# Improving a Three-Helix Minibinder Against a TetR/AcrR Family Regulator, Step by Step

The target is a TetR/AcrR family transcriptional regulator from Eubacteriales.

Target sequence: MNENDLRVIKTLEAVESSFLDMLEELPFEKITVRELSRRAKINTGTFYLHFQNIDDLHDRLIQVFLDKFIASMDYFPLFLTQPEQFLDKLKDTIHQNLDHCCRLFRHRDMSLSEPYLIKLLTKKIYESCPLENSRENDIRLEAVLTSLLHMNLKYDQECPEIIQKVFSDMIRGLF

Starting binder sequence: SFFSLIRLALRIQRYVDENPDEDAVERWFERLIREQRERGAIDDDDEELLRYVFRIFRRRARRRRRRARR

Folding the sequences together gives this model.
């Protein structure tokens, strides 16, 4: 890790708590760099070295959260072999992060993050599973991961066990 | 379902934020939970977590309203 990456990480850590507090206290459009910098105990010059504006900061914090969220999942080896157990552990991971997600996405459409999340999941699955990196498997992963993220949108009225079984059947059938 | 729970929690947060009548909010929340249970969309663990974050969301909304009145 180079020193520039470490400085960005330290600045993000300094501003995250203050930014999340301000998201709860104020409409998003009333959050200013000046007040955020004051609360985070950085000068505005330091802010602008790393971020273009408050929206850019918010995007970066979401990316860092998603990176950490996916990195914390040490059960990706289960994805192909025990998809039901993978989904159970994923549920636990979501449970552990629910409040933080709600704070971070408070004024955001989560669907805007789906392409990045699919990219992270795909990378992690290839890193963790005995799966050949091929065009066929890229397409298979896109299909199942898109389905994983969108089944709740269309079939949110169904018993979760039915959705989990169908998803598990898809994984077993395609891989 | 994994993101279904996050979306539900975000919906609850938004309702709490937008509606200052705490008794009406609690009745709405209880009806929502009942509906999700009847459909089989959430289980006991999900409900426990949603009740926990609901208390947090209300606490934060109360703080925000007190701050706005000053």
């Amino acid at each position: 890790m180079n020193e520039n990456d470490l400085r960005v990480i330290k600045t993000l850590e300094a501003v995250e708590s203050s930014f999340l507090d301000m998201l709860e206290e104020l409409p998003f459009e009333k959050i200013t760099v000046r007040e955020l910098s004051r609360r985070a105990k950085i000068n505005t010059g330091t802010f602008y070295l790393h971020f273009q504006n408050i929206d850019d900061l918010h995007d970066r914090l979401i990316q860092v959260f998603l990176d950490k969220f996916i990195a914390s999942m040490d059960y990706f080896p289960l994805f192909l072999t025990q998809p039901e157990q993978f989904l159970d552990k994923l549920k636990d991971t979501i449970h552990q992060n629910l409040d933080h997600c709600c704070r971070l996405f408070r004024h955001r459409d989560m669907s805007l993050s789906e392409p990045y999340l699919i990219k992270l999941l795909t990378k992690k699955i290839y890193e963790s599973c005995p799966l050949e990196n091929s065009r066929e498997n890229d397409i298979r992963l896109e299909a199942v991961l898109t389905s994983l993220l969108h089944m709740n949108l269309k079939y949110d009225q169904e018993c979760p066990e039915i959705i989990q079984k169908v998803f598990s059947d898809m994984i077993r059938g395609l891989f | 379902s994994f993101f279904s729970l996050i979306r539900l929690a975000l919906r609850i947060q938004r309702y709490v934020d937008e509606n200052p009548d705490e008794d009406a909010v609690e009745r709405w929340f209880e009806r929502l939970i009942r509906e999700q249970r009847e459909r089989g969309a959430i289980d006991d663990d999900d409900e426990e977590l949603l009740r926990y974050v609901f208390r947090i969301f209300r606490r934060r909304a109360r703080r925000r309203r007190r701050r706005a009145r000053r």

Every structure and every binding outcome described here was computed by a model; none was measured in a laboratory.

## Step 1: I6L + L10F + L49H + R63K

The starting binder was the first incumbent, the design each new variant had to beat. On its helix 1, I6 sat against target residues I94, L98, C101 and M110, while L10 met C102, F105 and M110. On helix 3, L49 rested on H95 and L98, and R63 only grazed E24.

Predicted binding was essentially unchanged, so the incumbent stayed. L6 kept all of I6's contacts and F10 added C101, but H49 lost L98 and K63 reached nothing steadily. The likely reason is that leucine and phenylalanine are nonpolar, like the residues they replaced.

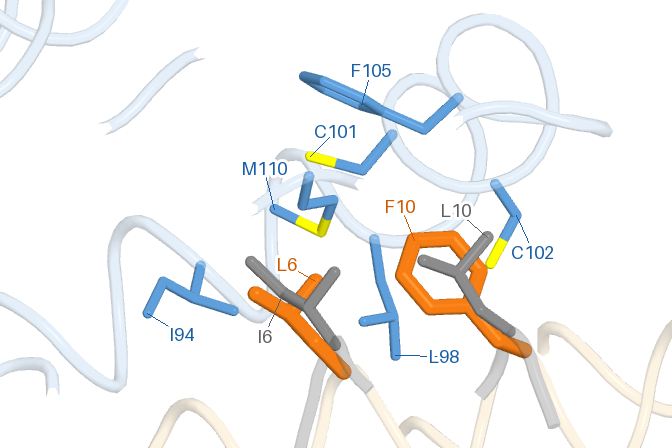
Close-up of I6L and L10F beside target residues I94, L98, C101, C102, F105 and M110, with the old side chains gray, the new ones orange and the target blue. Each close-up shows one of several predicted models, with close polar atoms joined by dashes; the discussion ignores those that don't recur across predictions.

## Step 2: S1G + F2P

Both mutations were at the binder's N-terminus. S1 hydrogen-bonded to the target's N152, and F2 lay against L90, I94 and L148.

The variant was a better predicted binder and became the incumbent. G1 still reached N152, now through its own backbone. P2 touched only L90, while the neighboring F3 gained L90 and I94. Perhaps the smaller proline left room for F3 on this nonpolar surface, though the two mutations were not separated.

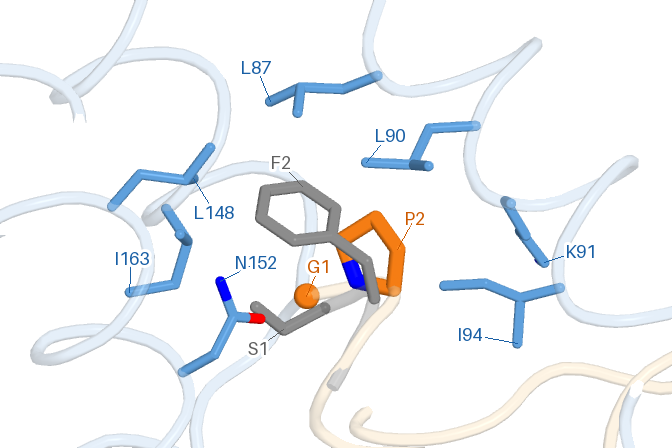
Close-up of S1G and F2P near target residues L87, L90, K91, I94, L148 and N152.

## Step 3: D17E + D43I

On helix 1, D17 formed a salt bridge with the target's R106. In the loop before helix 3, D43 formed another with K91.

The result was a predicted loss, and the incumbent was kept. E17 preserved its salt bridge and also lay along R106, whereas I43 made only slight contact with K91. Isoleucine has no charge to pair with a lysine, which may account for the loss.

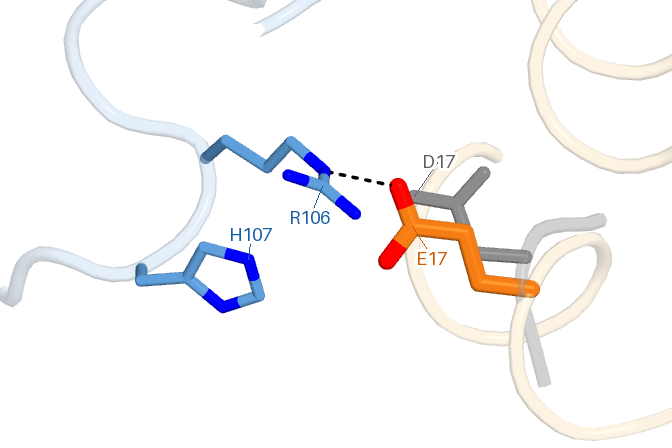
Close-up of D17E beside target residues R106 and H107.

## Step 4: A41I + I56N

A41, in the same loop, touched the target's Q157. I56, on helix 3, scarcely reached D99.

Together the mutations gave a predicted gain, and the variant took over as incumbent. I41 stayed against Q157, and N56 formed a hydrogen bond with D99, which V53 now also touched. A polar asparagine plausibly suits an aspartate better than isoleucine does, but the pair was tested only together.

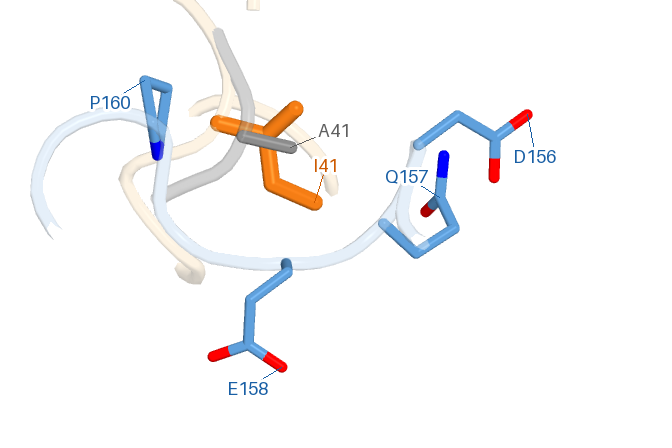
Close-up of A41I near target residues D156, Q157, E158 and P160.

## Step 5: Q13F + F57Q

Q13, on helix 1, contacted the target's C102 and R106 and hydrogen-bonded to the backbone of C102. F57, on helix 3, also lay against C102.

This was a much poorer predicted binder, and the incumbent held. F13 covered C102, R103 and R106, but Q57 merely brushed R106. Farther away, the hydrogen bonds from G1 and S4 to N152's region changed: G1's was lost, as was S4's to the N152 backbone. The local contacts do not explain so large a drop.

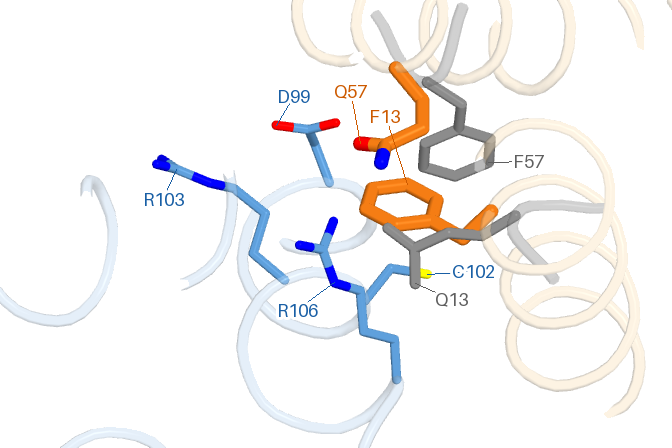
Close-up of Q13F and F57Q around target residues D99, C102, R103 and R106.

## Step 6: Q13R + R64K

Q13 had the contacts described in step 5. R64, on helix 3, lay against the target's E24, E25 and R106 and hydrogen-bonded to the backbone of E24.

Predicted binding was far weaker, and the variant was dropped. R13 formed a salt bridge with E24 and kept the bond to C102's backbone, but it put a positive charge close to R106. K64 lost R64's favorable contacts. Repulsion between R13 and R106 may have contributed.

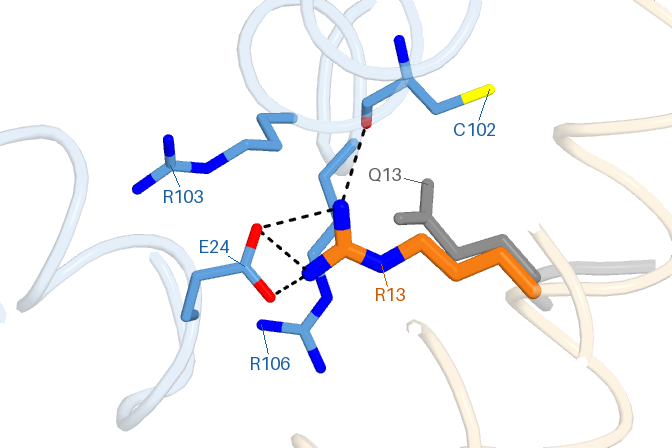
Close-up of Q13R with target residues E24, C102, R103 and R106.

## Step 7: P2D + F3L + V53Y + R67Y

P2 rested on the target's L87, L90 and K91. F3 met L90, I94, L117, L149 and N152. On helix 3, V53 touched L98 and D99, and R67 formed a salt bridge with E25.

The outcome was a large predicted loss, leaving the incumbent in place. D2 hydrogen-bonded to K91's backbone, L3 kept only L149 and N152, and Y53 held V53's contacts. Y67 shifted to L26, P27 and K30. One possible factor is that tyrosine cannot replace arginine's charge pairing with E25.

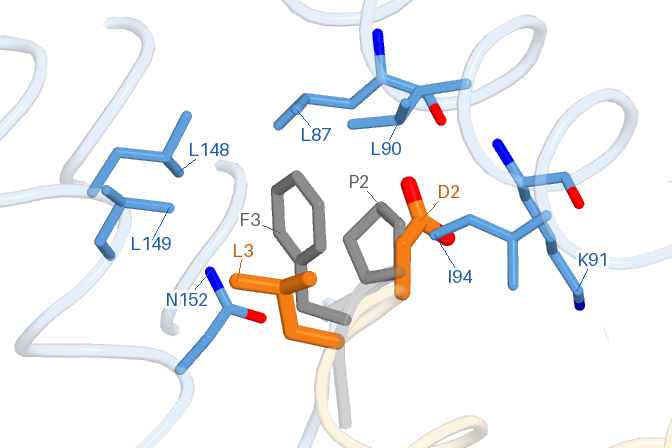
Close-up of P2D and F3L against target residues L87, L90, K91, I94, L148, L149 and N152.

## Step 8: D45S + F57Q

D45, on helix 3, lightly touched the target's H95, and F57 lay against C102.

Predicted binding was again much weaker, so nothing was carried forward. S45 kept the faint contact with H95, while Q57 had little left with C102. The hydrogen bonds from G1 and from S4 to N152's backbone also disappeared. These changes do not show which mutation mattered, or why the loss was so large.

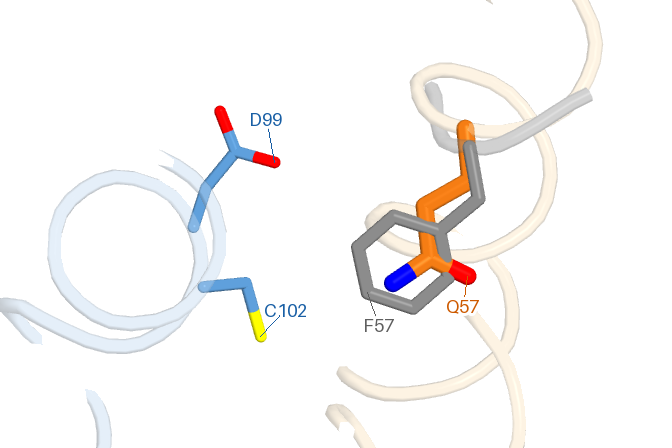
Close-up of F57Q near target residues D99 and C102.

## Step 9: Q13M + I41L + D43R + R64Y

The incumbent's Q13 contacted C102 and R106, I41 touched Q157, D43 paired with K91, and R64 engaged E24 and E25.

The variant was a far poorer predicted binder and was set aside. M13 kept its packing but not the hydrogen bond, and L41 added E158. R43 found no steady partner, and Y64 moved to E25, L26 and P27. Replacing D43's negative charge with a positive one near K91 is a plausible contributor.

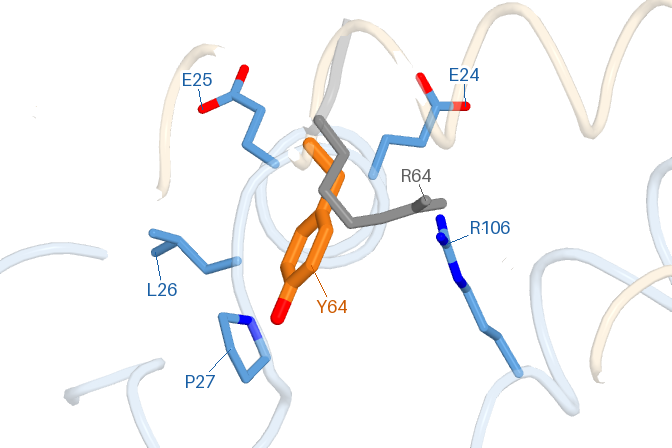
Close-up of R64Y by target residues E24, E25, L26, P27 and R106.

## Step 10: Q36T + R39Y + I41E + R60K

Helix 2's Q36 and R39 both hydrogen-bonded to the target's Q157, which I41 also touched. On helix 3, R60 formed salt bridges with E24 and D99 and lay against E24 and R103.

This set brought a predicted loss, and the incumbent remained. T36 lost its contact, Y39 only skimmed L153, D156 and Q157, and E41 turned to L153. K60 kept E24 but not D99. The shorter threonine probably could not reach Q157, although the loss cannot be assigned to one mutation.

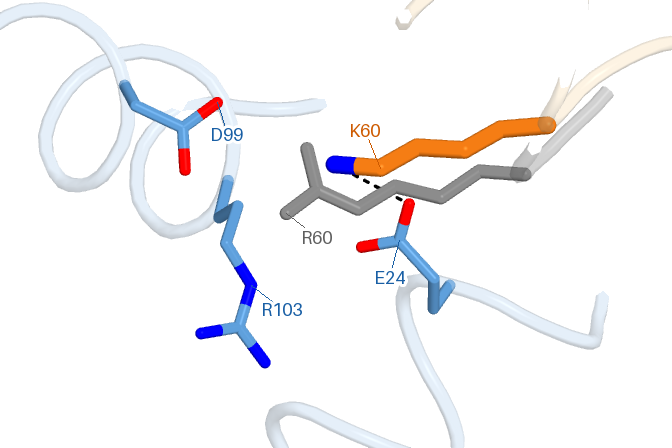
Close-up of R60K near target residues E24, D99 and R103.

## Step 11: I6H + Q13L + R60K + R64W

I6 occupied the nonpolar patch of I94, L98, C101 and M110. Q13 was at C102 and R106, R60 at E24, D99 and R103, and R64 at E24, E25 and R106.

Predicted binding collapsed by a wide margin, and the incumbent was retained. The model could not place this variant reliably, so its new contacts cannot be described. Histidine is more polar than isoleucine and may suit that greasy patch poorly, but four mutations changed at once.

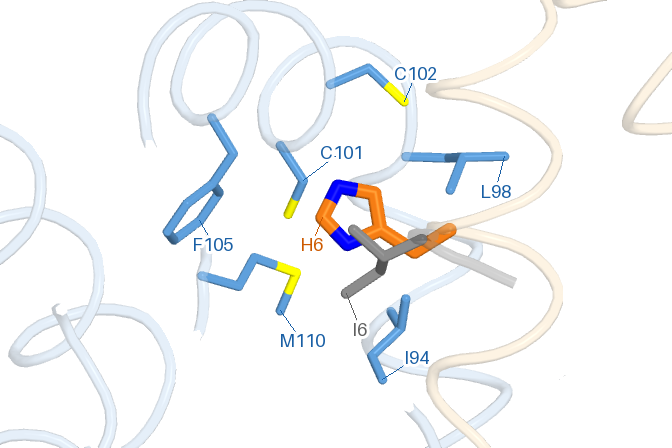
Close-up of I6H with target residues I94, L98, C101, C102, F105 and M110.

## Step 12: F3L + E26L

F3 reached L90, I94, L117, L149 and N152 on the target. E26, on helix 2, had no steady contact.

There was no meaningful change in predicted binding, and the incumbent stayed. L3 touched only N152, and L26 still touched nothing. Leucine is smaller than phenylalanine, which fits the reduced contact, but not why the prediction held steady.

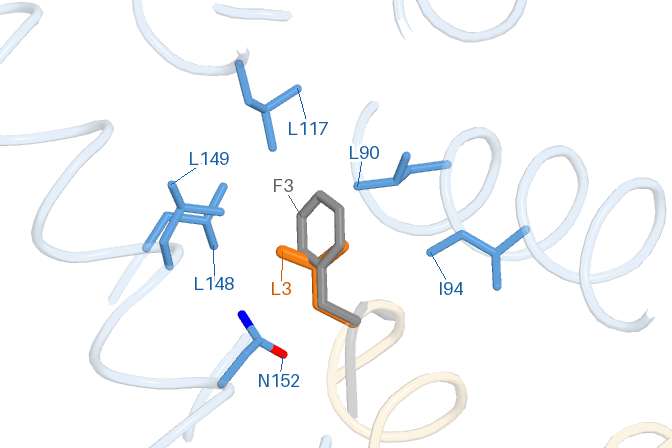
Close-up of F3L around target residues L90, I94, L117, L148, L149 and N152.

## Step 13: F3L + S4G

F3 had the same broad contacts as before. S4 hydrogen-bonded to both the side chain and the backbone of N152 and lay against D156.

The variant proved level with the incumbent in predicted binding, so it was not adopted. L3 held L149 and N152, while G4, with no side chain to offer, hardly met N152 or D156. G1's bond to N152 vanished too. The contacts do not explain why these losses cost so little.

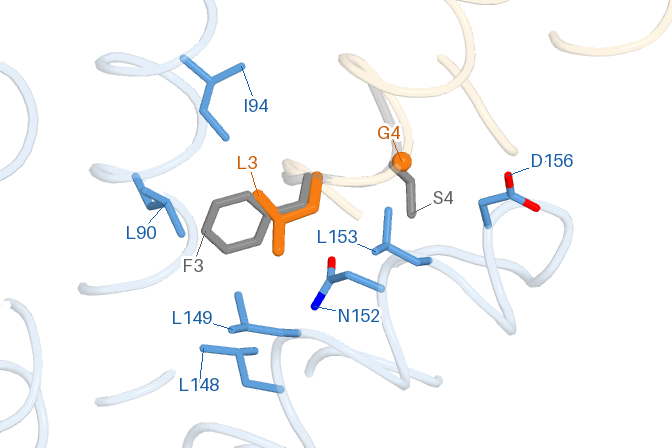
Close-up of F3L and S4G near target residues L90, I94, L148, L149, N152, L153 and D156.

## Step 14: S4G + R7P

S4 again supplied its bonds to N152. R7, one turn along helix 1, lay against the target's L153 and formed a salt bridge with D156.

Predicted binding came out about even, and the incumbent continued. G4 lost S4's hydrogen bonds; P7 kept L153 but, being uncharged, could not pair with D156. The contacts give no clear reason for the lack of a penalty.

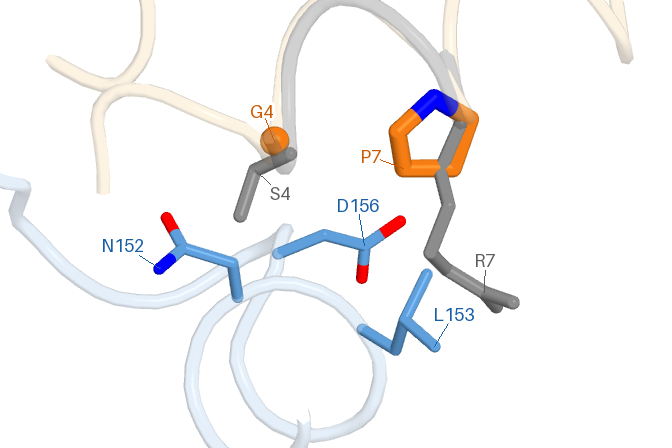
Close-up of S4G and R7P beside target residues N152, L153 and D156.

## Step 15: Q13F + D45S + L49V + F57Q

Q13 and F57 both met the target's C102, D45 grazed H95, and L49 sat against H95 and L98.

This combination gave a predicted gain and became the incumbent. F13 spread over C102, R103 and R106, V49 kept both of L49's contacts, and S45 and Q57 made only faint ones. S4's hydrogen bonds were lost. Because Q13F + F57Q and D45S + F57Q had each brought large predicted losses, the benefit seems to depend on the combination; the contacts do not show how.

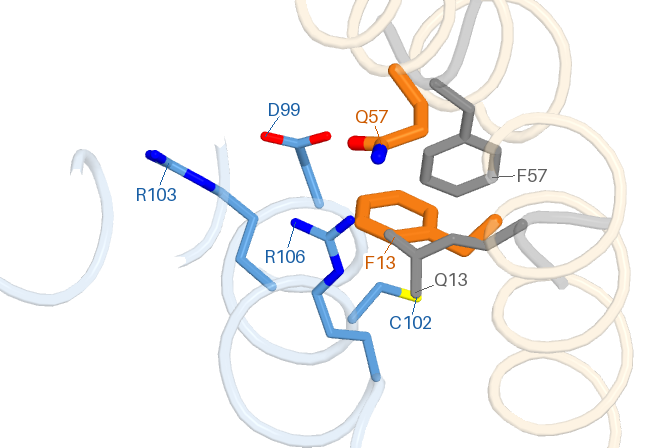
Close-up of Q13F and F57Q with target residues D99, C102, R103 and R106.

## Step 16: A9K + R60Y

A9, on helix 1, nestled against the target's L98. R60 touched E24 and R103 and formed a salt bridge with D99.

The change produced a large predicted loss, and the incumbent was kept. No trustworthy placement emerged, so the new contacts are unknown. A long, charged lysine may fit poorly where a small alanine met nonpolar L98, but R60Y was changed at the same time.

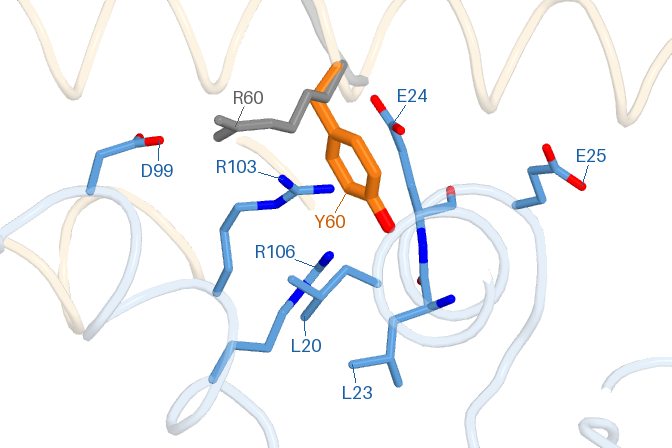
Close-up of R60Y, laid onto the earlier design's pose, near target residues L20, L23, E24, E25, D99, R103 and R106.

## Step 17: L10Y + F13V

L10 lay among the target's C102, F105, R106 and M110. F13 covered C102, R103 and R106.

The variant was a poorer predicted binder, so the incumbent stood. Y10 gave up R106, and V13 kept only C102. N56 did hydrogen-bond to D99 here, evidently without rescuing the prediction. Valine's smaller size probably explains its narrower contact, but the two mutations were not tested apart.

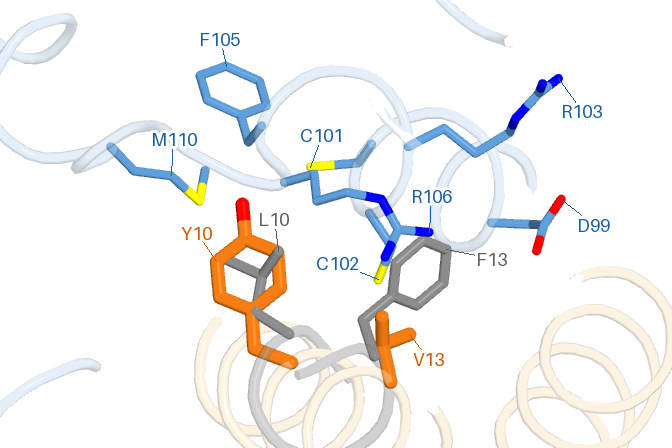
Close-up of L10Y and F13V around target residues D99, C101, C102, R103, F105, R106 and M110.

## The final design

The best design was the one from step 15, carrying S1G, F2P, A41I, I56N, Q13F, D45S, L49V and F57Q. It was a far better predicted binder than the starting design.

Final binder sequence: GPFSLIRLALRIFRYVDENPDEDAVERWFERLIREQRERGIIDDSDEEVLRYVFRNQRRRARRRRRRARR

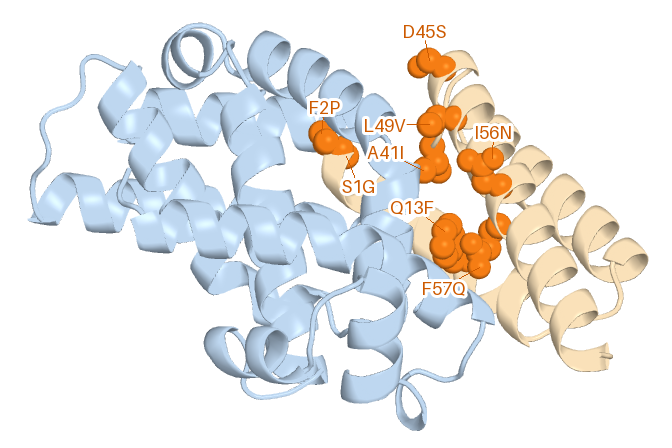
The whole final complex, with the target pale blue, the binder pale orange and the side chains that differ from the start shown as orange spheres.

## What this target wants from a binder

The predictions favor a nonpolar face on helix 1. Binder positions 3, 6, 9 and 10 meet a patch that includes the target's L90, I94, L98, C102, F105 and M110. Position 3 accepted phenylalanine or leucine, and position 6 isoleucine or leucine. A small alanine at 9 and leucine at 10 are the safest choices; histidine at 6 and lysine at 9 appeared only in sets with large predicted losses. Phenylalanine at 13 belongs to the best design, yet failed without its later partners, so it is best treated as part of that combination.

Around this face, charges should be matched. Acidic residues at 17, 43 and 46 suit R106 and K91, and both replacements of D43 came in losing sets. Arginines at 60, 64 and 67 suit the acidic E24, E25 and D99; every set that altered one of them lost, though never with that mutation alone. Extra positive charge near R106 or K91 is best avoided.

At the edge, Q36 and R39 offer polar contacts to Q157, and isoleucine at 41 is a reasonable, if unisolated, choice. Glycine at 1 and proline at 2 were favored as a pair. Positions 4 and 7 look forgiving, since losing their hydrogen bonds or salt bridge left predicted binding about level. The broader lesson is to judge mutations in context: contact lists alone often failed to foretell the prediction.